Mutating a minibinder against a fructose PTS protein

The starting design was an 84-residue helical minibinder that lay with its third helix across the target and its second helix touching one edge of the site. The target was the fructose-specific EIIABC component of a Bacillota PTS system, of which the sequence shown may be a single domain. All structures and binding changes described here were computed predictions, not laboratory measurements.

Target sequence: MKNTELINEELIEIESNATTKEEALFEVATIAYNAGRVTNKEFYYTCLLDRERESTTGFGNGFAIPHAKEDIVKEPTIIVVRLNNEVSWNSLDNKPVKMLVALAIPEKYKGITHLKLLANLSENLLEEEFRKQLLYATNKEGLCVTIKKIMEG

Starting design: QEEEELSPEERRRLRRVRRLLQRLRAIAEEAEEHGHPDLAEEILSFFEHAAEELESPKVSEQAVIAVEFLRNNYRLELEELLEQ

This is the structural model for those sequences.
Amino acid sequence: MKNTELINEELIEIESNATTKEEALFEVATIAYNAGRVTNKEFYYTCLLDRERESTTGFGNGFAIPHAKEDIVKEPTIIVVRLNNEVSWNSLDNKPVKMLVALAIPEKYKGITHLKLLANLSENLLEEEFRKQLLYATNKEGLCVTIKKIMEG
Amino acid sequence: QEEEELSPEERRRLRRVRRLLQRLRAIAEEAEEHGHPDLAEEILSFFEHAAEELESPKVSEQAVIAVEFLRNNYRLELEELLEQ
């Protein structure tokens, strides 16, 4: 096993046509699987759905942070999906979602690791400039660089 | 004292923030009591950085919502740990 980036361009979709939460979460799982980050697409999708049922992952201002911790996750991973359509997510601000920043965390990193990442993302998402950089990025490369900056440093 | 100078909406927001911070402290205390000091430490670290800004009458609605989002996730983690 080698050093693996939290995110790369394979983990980013900027023109998703998903129209429901379920479609969007299935796309997140598909991206993670195709990039080799989870070993079972359908199981990871089910885990994301199960987490959503506990409480919304809809952060607000058009963003959701879907997340789940499972043995089938190989490395800490961020998956980004920008939606062409607004999708209902029962977000805490009662507004629809246009951007997903999903976290996949291996079970061996359980405990506070995902909570540290959630706090970091939440703090950055409070900044309007950061939200605009993600929402209006014109390509995957720019989006990837923006996210790497907050996660690496 | 500062509540007397605030609009009704600002007063409601400040009261909501105070309740959220109180609940965060309770989650941390329960985590410590049941042998999960790493979770308690993470919550207390967040509380130490957030309380000063969040108890300000200038707190944004989005900041309050972010605290609620994180509180929900801290609560879920504690519940999972207690079920193990």
């Amino acid at each position: 096993m080698k050093n693996t980036e939290l995110i790369n361009e394979e983990l980013i979709e900027i023109e998703s046509n998903a129209t429901t939460k379920e479609e969007a979460l299935f796309e997140v799982a598909t991206i993670a699987y195709n990039a080799g980050r989870v070993t079972n697409k359908e199981f990871y999708y089910t885990c994301l759905l199960d987490r959503e049922r506990e409480s919304t992952t809809g952060f607000g201002n058009g963003f959701a942070i879907p997340h789940a911790k499972e043995d089938i996750v190989k490395e800490p991973t961020i998956i980004v999906v920008r939606l062409n359509n607004e999708v209902s997510w029962n977000s805490l601000d009662n507004k629809p979602v246009k951007m997903l920043v999903a976290l996949a965390i291996p079970e061996k990193y359980k405990g506070i690791t995902h909570l540290k990442l959630l706090a970091n993302l939440s703090e950055n998402l409070l900044e309007e400039e950061f939200r605009k950089q993600l929402l209006y990025a014109t390509n995957k490369e720019g989006l990837c660089v923006t996210i790497k900056k907050i996660m690496e440093g | 004292q500062e509540e007397e100078e605030l609009s009704p909406e600002e007063r409601r927001r400040l009261r909501r923030v105070r309740r959220l911070l109180q609940r965060l402290r309770a989650i941390a205390e329960e985590a410590e009591e049941h042998g999960h000091p790493d979770l308690a430490e993470e919550i207390l670290s967040f509380f130490e950085h957030a309380a000063e800004e969040l108890e300000s009458p200038k707190v944004s609605e989005q900041a309050v919502i972010a605290v609620e989002f994180l509180r929900n996730n801290y609560r879920l983690e504690l519940e999972e740990l207690l079920e193990q």

The binder's Phe69 sat among target Thr57, Phe59, Ile65, Leu92 and Leu118, while binder Leu70 and Tyr74 rested on a target helix. Around them, binder Gln62 and Asn73 made hydrogen bonds, and binder Glu42 and Glu77 formed salt bridges with target Lys116 and Lys69, respectively. Each variant mutated the baseline, meaning the best binder design so far, and was compared with it.

The thing to know about Ala63→Val/Asn73→Tyr/Leu76→Phe/Glu80→Ala is that it greatly weakened the predicted interaction. On the third helix, Asn73 had hydrogen-bonded to target Arg51 and His67, and Leu76 had leaned on target Glu54, while the other mutated residues only grazed the surface. The variant could not be placed reliably. Larger side chains may have crowded the interface, but no single mutation could be blamed, and the baseline stayed.

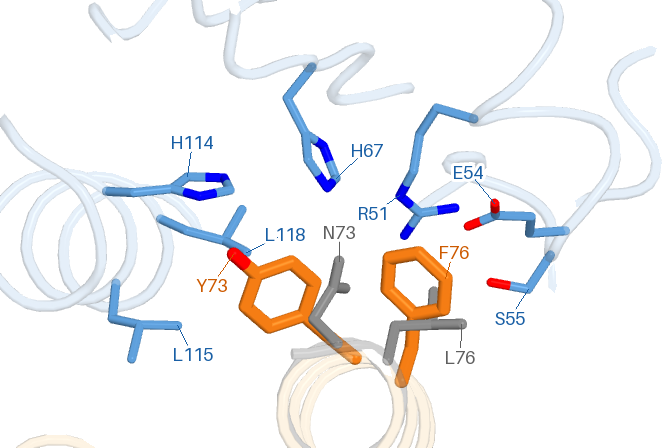
Asn73→Tyr/Leu76→Phe near target Arg51, Glu54 and His67, with old side chains gray, new ones orange and target residues blue. In every panel, a dashed line is a polar contact in that particular model; a bond that most other predictions lack is treated as absent in the text.

Binding was evaluated for Leu39→Phe/Ala66→Ser/Tyr74→Phe/Glu77→Asp, which was predicted to hurt it badly. Binder Phe39 gained packing against target Gly111, Ile112 and Leu115, and Ser66 and Phe74 kept their predecessors' contacts. Binder Asp77 still paired with target Lys69 but exchanged contact with Leu115 for a hydrogen bond to His114. These contacts did not explain so large a loss, and the variant was dropped.

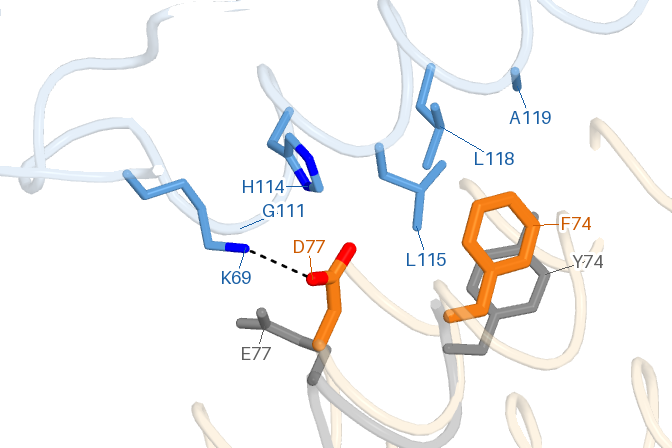
Tyr74→Phe/Glu77→Asp beside target Lys69, His114 and Leu115.

Leu39→Ile/Ala66→Thr/Tyr74→Phe/Glu77→Asp, compared with the baseline, was predicted to reduce affinity sharply. Binder Ile39 met target Leu115, and positions 66 and 74 kept their partners. Binder Asp77 hydrogen-bonded to target His114 but lost the bridge to Lys69. This discarded variant and the previous one both removed the hydroxyl at 74, shortened the acid at 77 and made 66 polar, so any of those changes might have been costly.

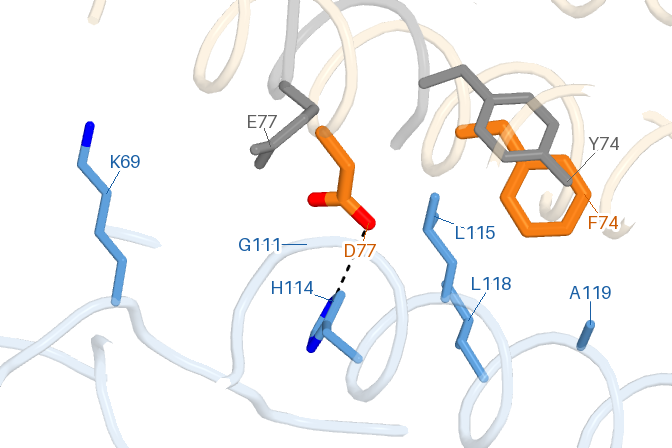
Tyr74→Phe/Glu77→Asp with target Lys69, Gly111, His114 and Leu115.

Note that Gln62→His/Ile65→Leu left predicted affinity about as it was. Binder His62 hydrogen-bonded to target Asn61 as the glutamine had, and Leu65 took over the isoleucine's packing against target Leu92 and Asp93. Each replacement apparently did the same job against these target loops, and neither was adopted.

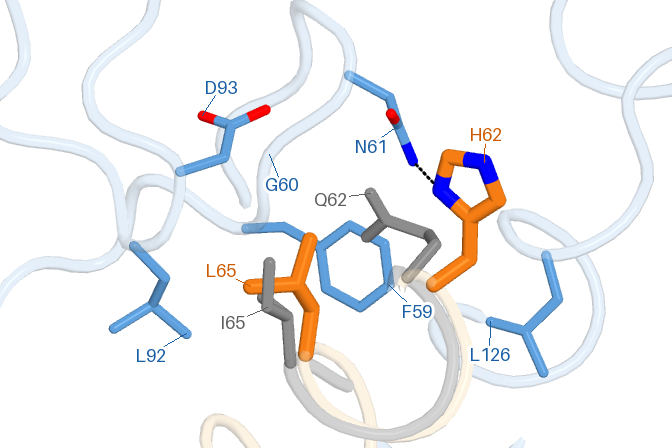
Gln62→His/Ile65→Leu near target Asn61, Leu92 and Asp93.

Consider Phe69→Gln/Leu70→His, which made modelled binding far worse. Binder Phe69 had filled the largely hydrophobic center of the site, with Leu70 beside it against target Leu118, Ala119 and Ser122. No dependable binding arrangement emerged, and the baseline stood. Burying polar groups costs them their hydrogen bonds to water, which plausibly made this pair a poor match for the patch.

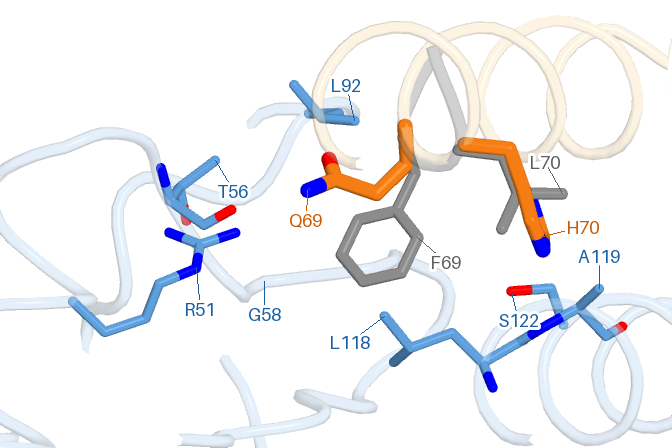
Phe69→Gln/Leu70→His laid onto the earlier design's pose, near target Leu92, Leu118 and Ser122.

The thing to know about Glu42→Ala/Leu76→Tyr is that it severely weakened the computed interaction. Glu42, on the binder's second helix, had touched target Ile112 and paired with Lys116, a salt bridge that alanine cannot make. Tyrosine also added bulk where binder Leu76 had met target Glu54. Either could have mattered, but the variant's placement was too uncertain to tell, and it was set aside.

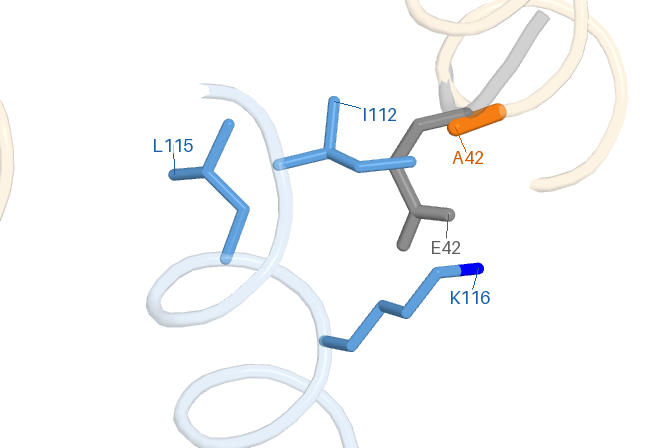
Glu42→Ala overlaid on the earlier design's pose, with target Ile112, Leu115 and Lys116.

Binding was evaluated for Leu24→Ile/Gln62→Leu, which was predicted to help it. Binder position 24, in the first helix, had no lasting target contact before or after. At 62, the hydrogen bond to target Asn61 gave way to packing against target Phe59, Gly60, Asn61 and Leu126, and binder Phe46 also reached target Ala119. Covering more nonpolar surface was a plausible reason, although the mutations were not tested separately. Both entered the baseline.

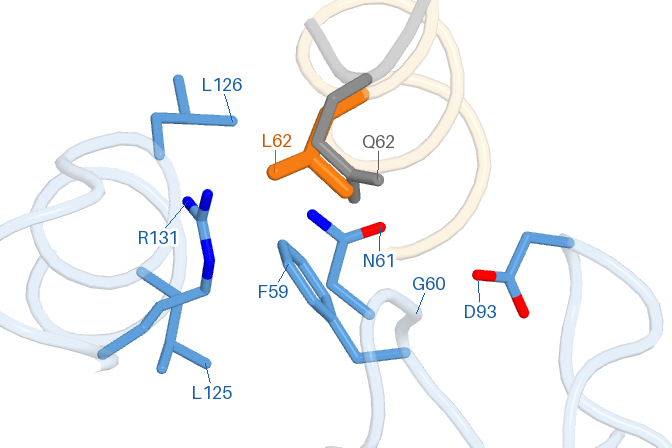
Gln62→Leu among target Phe59, Gly60, Asn61 and Leu126.

Leu70→Met/Asn73→Glu, compared with that baseline, was predicted to enhance affinity. Binder Met70 kept the leucine's contacts with target Leu118, Ala119 and Ser122. Binder Glu73 retained a hydrogen bond to target His67, now packed against it too, and turned the hydrogen bond with Arg51 into a salt bridge. Charge pairing, methionine's flexibility or both may have helped, even as binder Phe46 left target Ala119. The pair was carried forward.

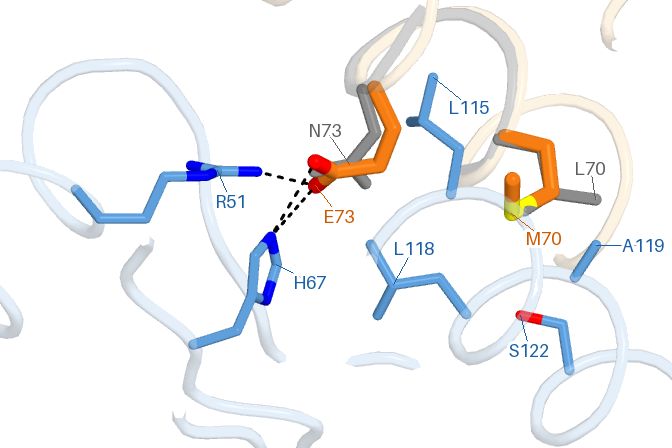
Leu70→Met/Asn73→Glu facing target Arg51, His67, Leu118 and Ser122.

Note that Ala66→Pro/Glu73→Gln weakened predicted affinity by a wide margin. Binder Pro66 still touched target Phe59 and Leu126, while neutral Gln73 hydrogen-bonded to target Arg51 and the Thr56 backbone in place of the salt bridge. The binder shifted, separating its Glu42 from salt-bridge partner Lys116 and its Leu62 from target Phe59 and Gly60. Proline may have distorted the helix, and the lost charge may have contributed. Neither mutation was kept.

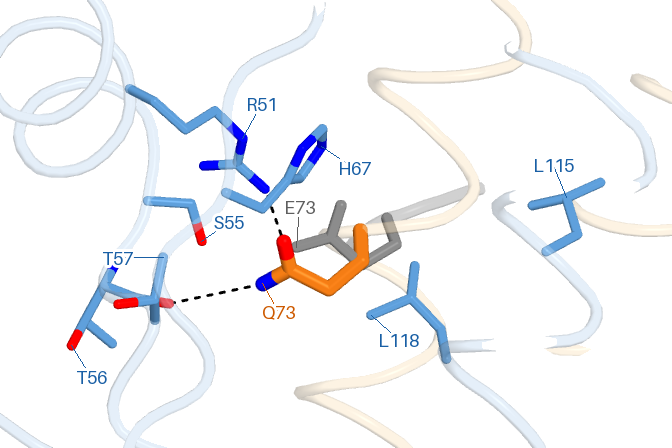
Glu73→Gln near target Arg51, Thr56 and His67.

Consider Glu73→Arg/Glu77→Lys, which greatly worsened expected binding. The binder's glutamates had formed salt bridges with target Arg51 and Lys69, so the mutations put positive charges where positive partners awaited. Repulsion was a likely reason that no convincing complex was found, and the glutamates stayed.

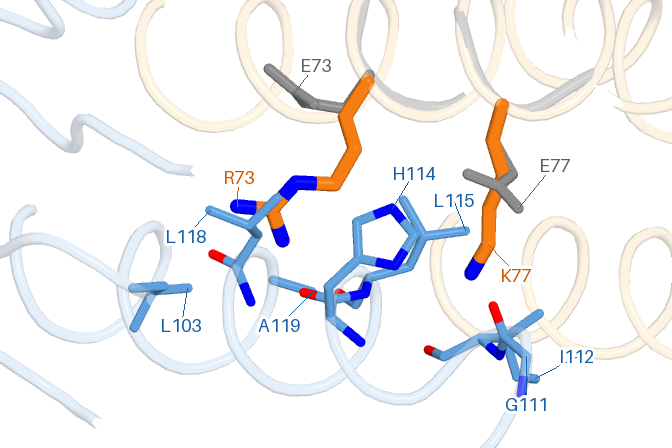
Glu73→Arg/Glu77→Lys superimposed on the earlier design's pose, near target His114, Leu115 and Leu118.

The thing to know about Asp38→Glu/His49→Arg/Glu80→Arg/Leu81→Trp is that it strengthened the predicted interaction. Binder Glu38 and Trp81 both settled against target Ile112, which Asp38 had by then only brushed and Leu81 had not held. Binder Arg49 made a new salt bridge with target Glu123. Binder Glu80 had sat near the like-charged target Glu107, whereas Arg80 paired with target Glu54.

These gains around the rim apparently outweighed new like-charge approaches, of binder Arg80 to target Arg51 and binder Glu53 to target Glu123. All four mutations joined the baseline, their separate contributions unknown.

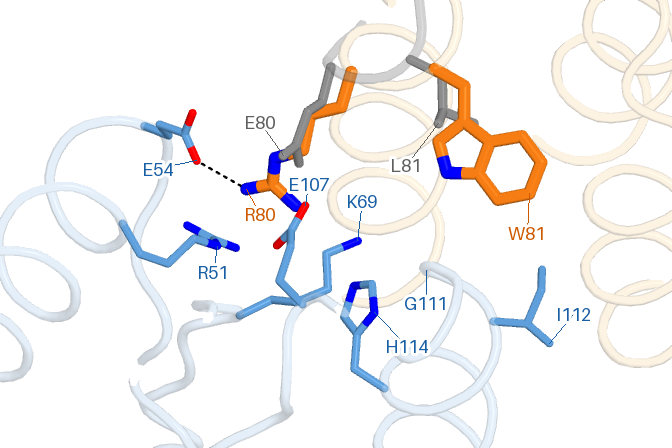
Glu80→Arg/Leu81→Trp with target Arg51, Glu54, Glu107 and Ile112.

Binding was evaluated for Glu29→Asp/Glu52→Arg, which neither helped nor hurt appreciably in the prediction. These positions, in the binder's first and second helices, made no persistent target contact in either form. That probably explained why even a charge reversal mattered so little. The baseline was unchanged.

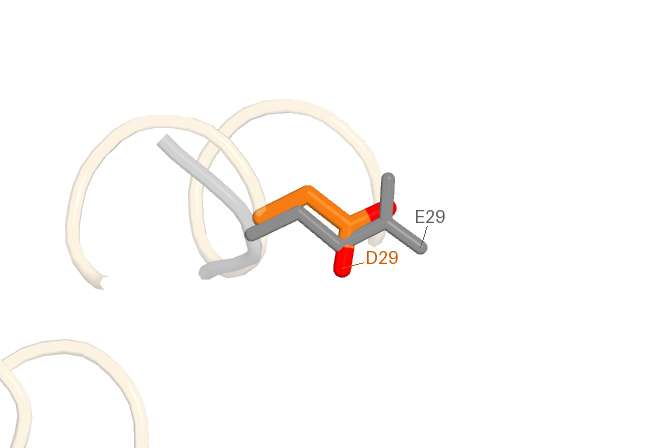
Glu29→Asp, with no target residue close enough to be drawn.

Pro37→Leu/Leu76→Ile, compared with the baseline, was predicted to reduce affinity. Binder position 37 remained off the interface, and Ile76 still met target Glu54. However, binder Glu42 lost its bridge to target Lys116, and binder Phe46 came away from target Glu123. Replacing the proline or adding a beta-branched residue may have altered how the helices sat, and the variant was dropped.

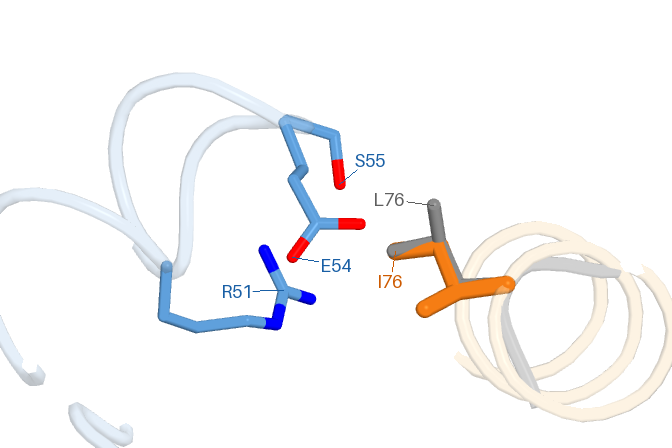
Leu76→Ile beside target Arg51, Glu54 and Ser55.

Note that His36→Phe/Leu54→Ile left computed affinity essentially unchanged. Phe36, in a binder loop, just reached target Lys110, while Ile54 gave up the leucine's contact with target Leu126. Elsewhere, binder Gln84 gained packing against target Tyr109 and Lys110, and some packing on target Gly111 and Ile112 disappeared. Gains and losses may have cancelled, and the baseline was retained.

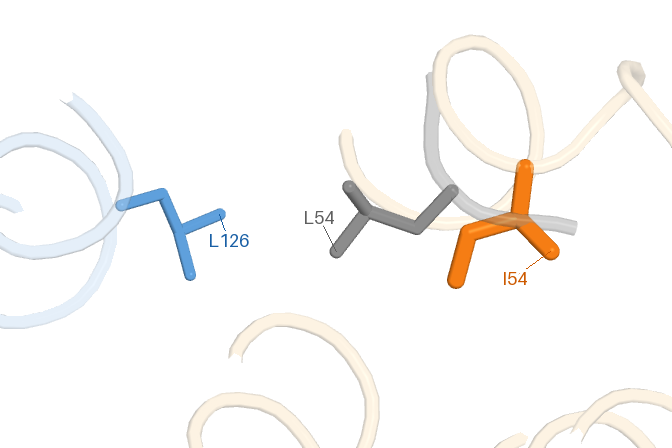
Leu54→Ile near target Leu126.

Consider Leu39→Trp/Met70→Leu, which made predicted binding much worse. Binder Trp39 touched target Leu115 as well as Ile112, and Leu70 had the same partners as the methionine. Yet the salt bridges from binder Glu42 and Arg49 to target Lys116 and Glu123 both vanished. The bulky tryptophan may have displaced the second helix, though a cost from losing methionine could not be excluded. The variant was discarded.

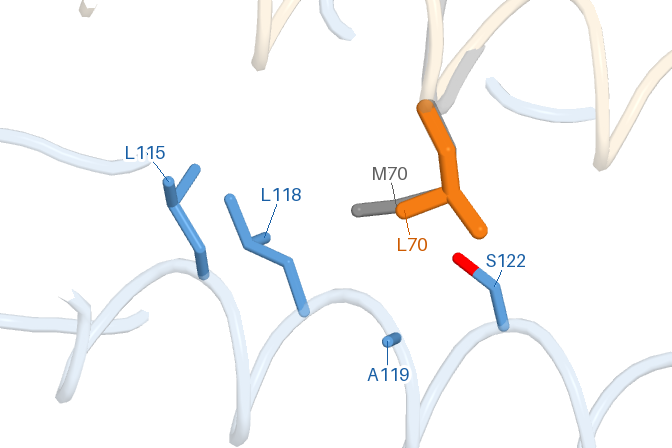
Met70→Leu against target Leu118, Ala119 and Ser122.

The thing to know about Leu62→Ala/Glu73→Asn/Arg80→Glu/Trp81→Leu is that it weakened the modelled interaction. Binder Ala62 only skimmed the patch that leucine had covered, Asn73 returned to hydrogen bonding with target Arg51, and Leu81 lost hold of target Ile112. Binder Glu80 paired with target Lys69 instead of Glu54, but lay near the acidic Glu107. The decline was consistent with undoing parts of the earlier gains, and the baseline stayed.

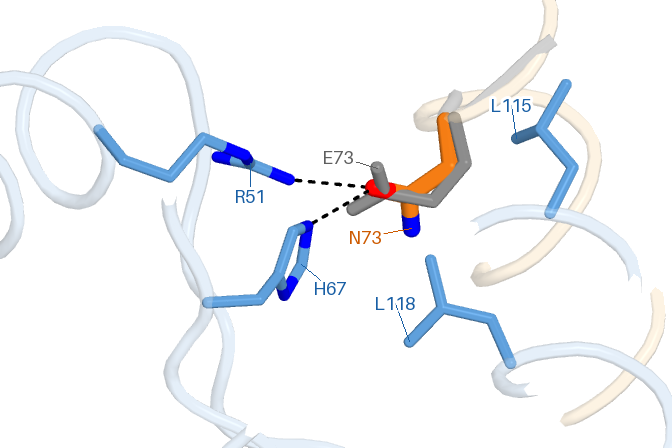
Glu73→Asn near target Arg51, His67 and Leu118.

Binding was evaluated for Arg49→Thr/Glu68→Pro/Tyr74→Phe/Glu77→Met, which was predicted to hurt it severely. Binder Phe74 and Met77 preserved the earlier packing, but Thr49 and Met77 could not form the salt bridges to target Glu123 and Lys69. Binder Pro68 lost contact with target Leu92 and may have strained the third helix. With several plausible causes, none could be singled out, and the variant was not kept.

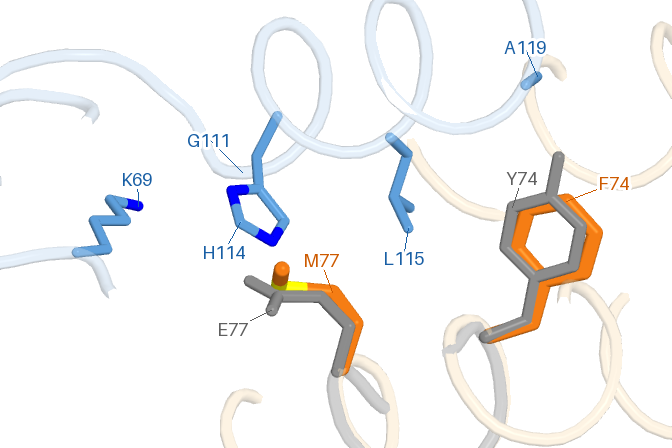
Tyr74→Phe/Glu77→Met beside target Lys69, His114 and Leu115.

The best design overall carried Leu24→Ile/Asp38→Glu/His49→Arg/Gln62→Leu/Leu70→Met/Asn73→Glu/Glu80→Arg/Leu81→Trp. It was predicted to bind far better than the start, and its interface was modelled with confidence.

Final design: QEEEELSPEERRRLRRVRRLLQRIRAIAEEAEEHGHPELAEEILSFFERAAEELESPKVSELAVIAVEFMRNEYRLELERWLEQ

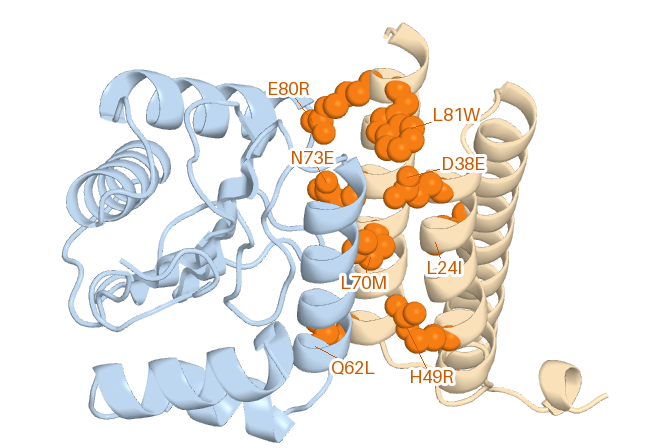
The final complex, with the target pale blue, the binder pale orange and side chains that differ from the start as orange spheres.

Against this target, the predictions favored a third helix with a hydrophobic center. Binder Leu62 and a small Ala66 covered target Phe59 and Leu126, binder Phe69 and Met70 met target Leu118, and binder Tyr74 and Trp81 lay on target Leu115 and Ile112, respectively. Around that center they favored complementary charges: binder glutamates at 42, 73 and 77 for target Lys116, Arg51 and Lys69, and binder arginines at 49 and 80 for target Glu123 and Glu54.

The predictions disfavored binders with polar residues at 69 and 70, positive charges at 73 and 77, proline within the third helix, or aromatic bulk at 39 or 76. Every variant that replaced Ala66, Tyr74, Leu76 or Glu77 also fared worse. Because mutations always came in groups, these preferences described combinations more securely than any single residue.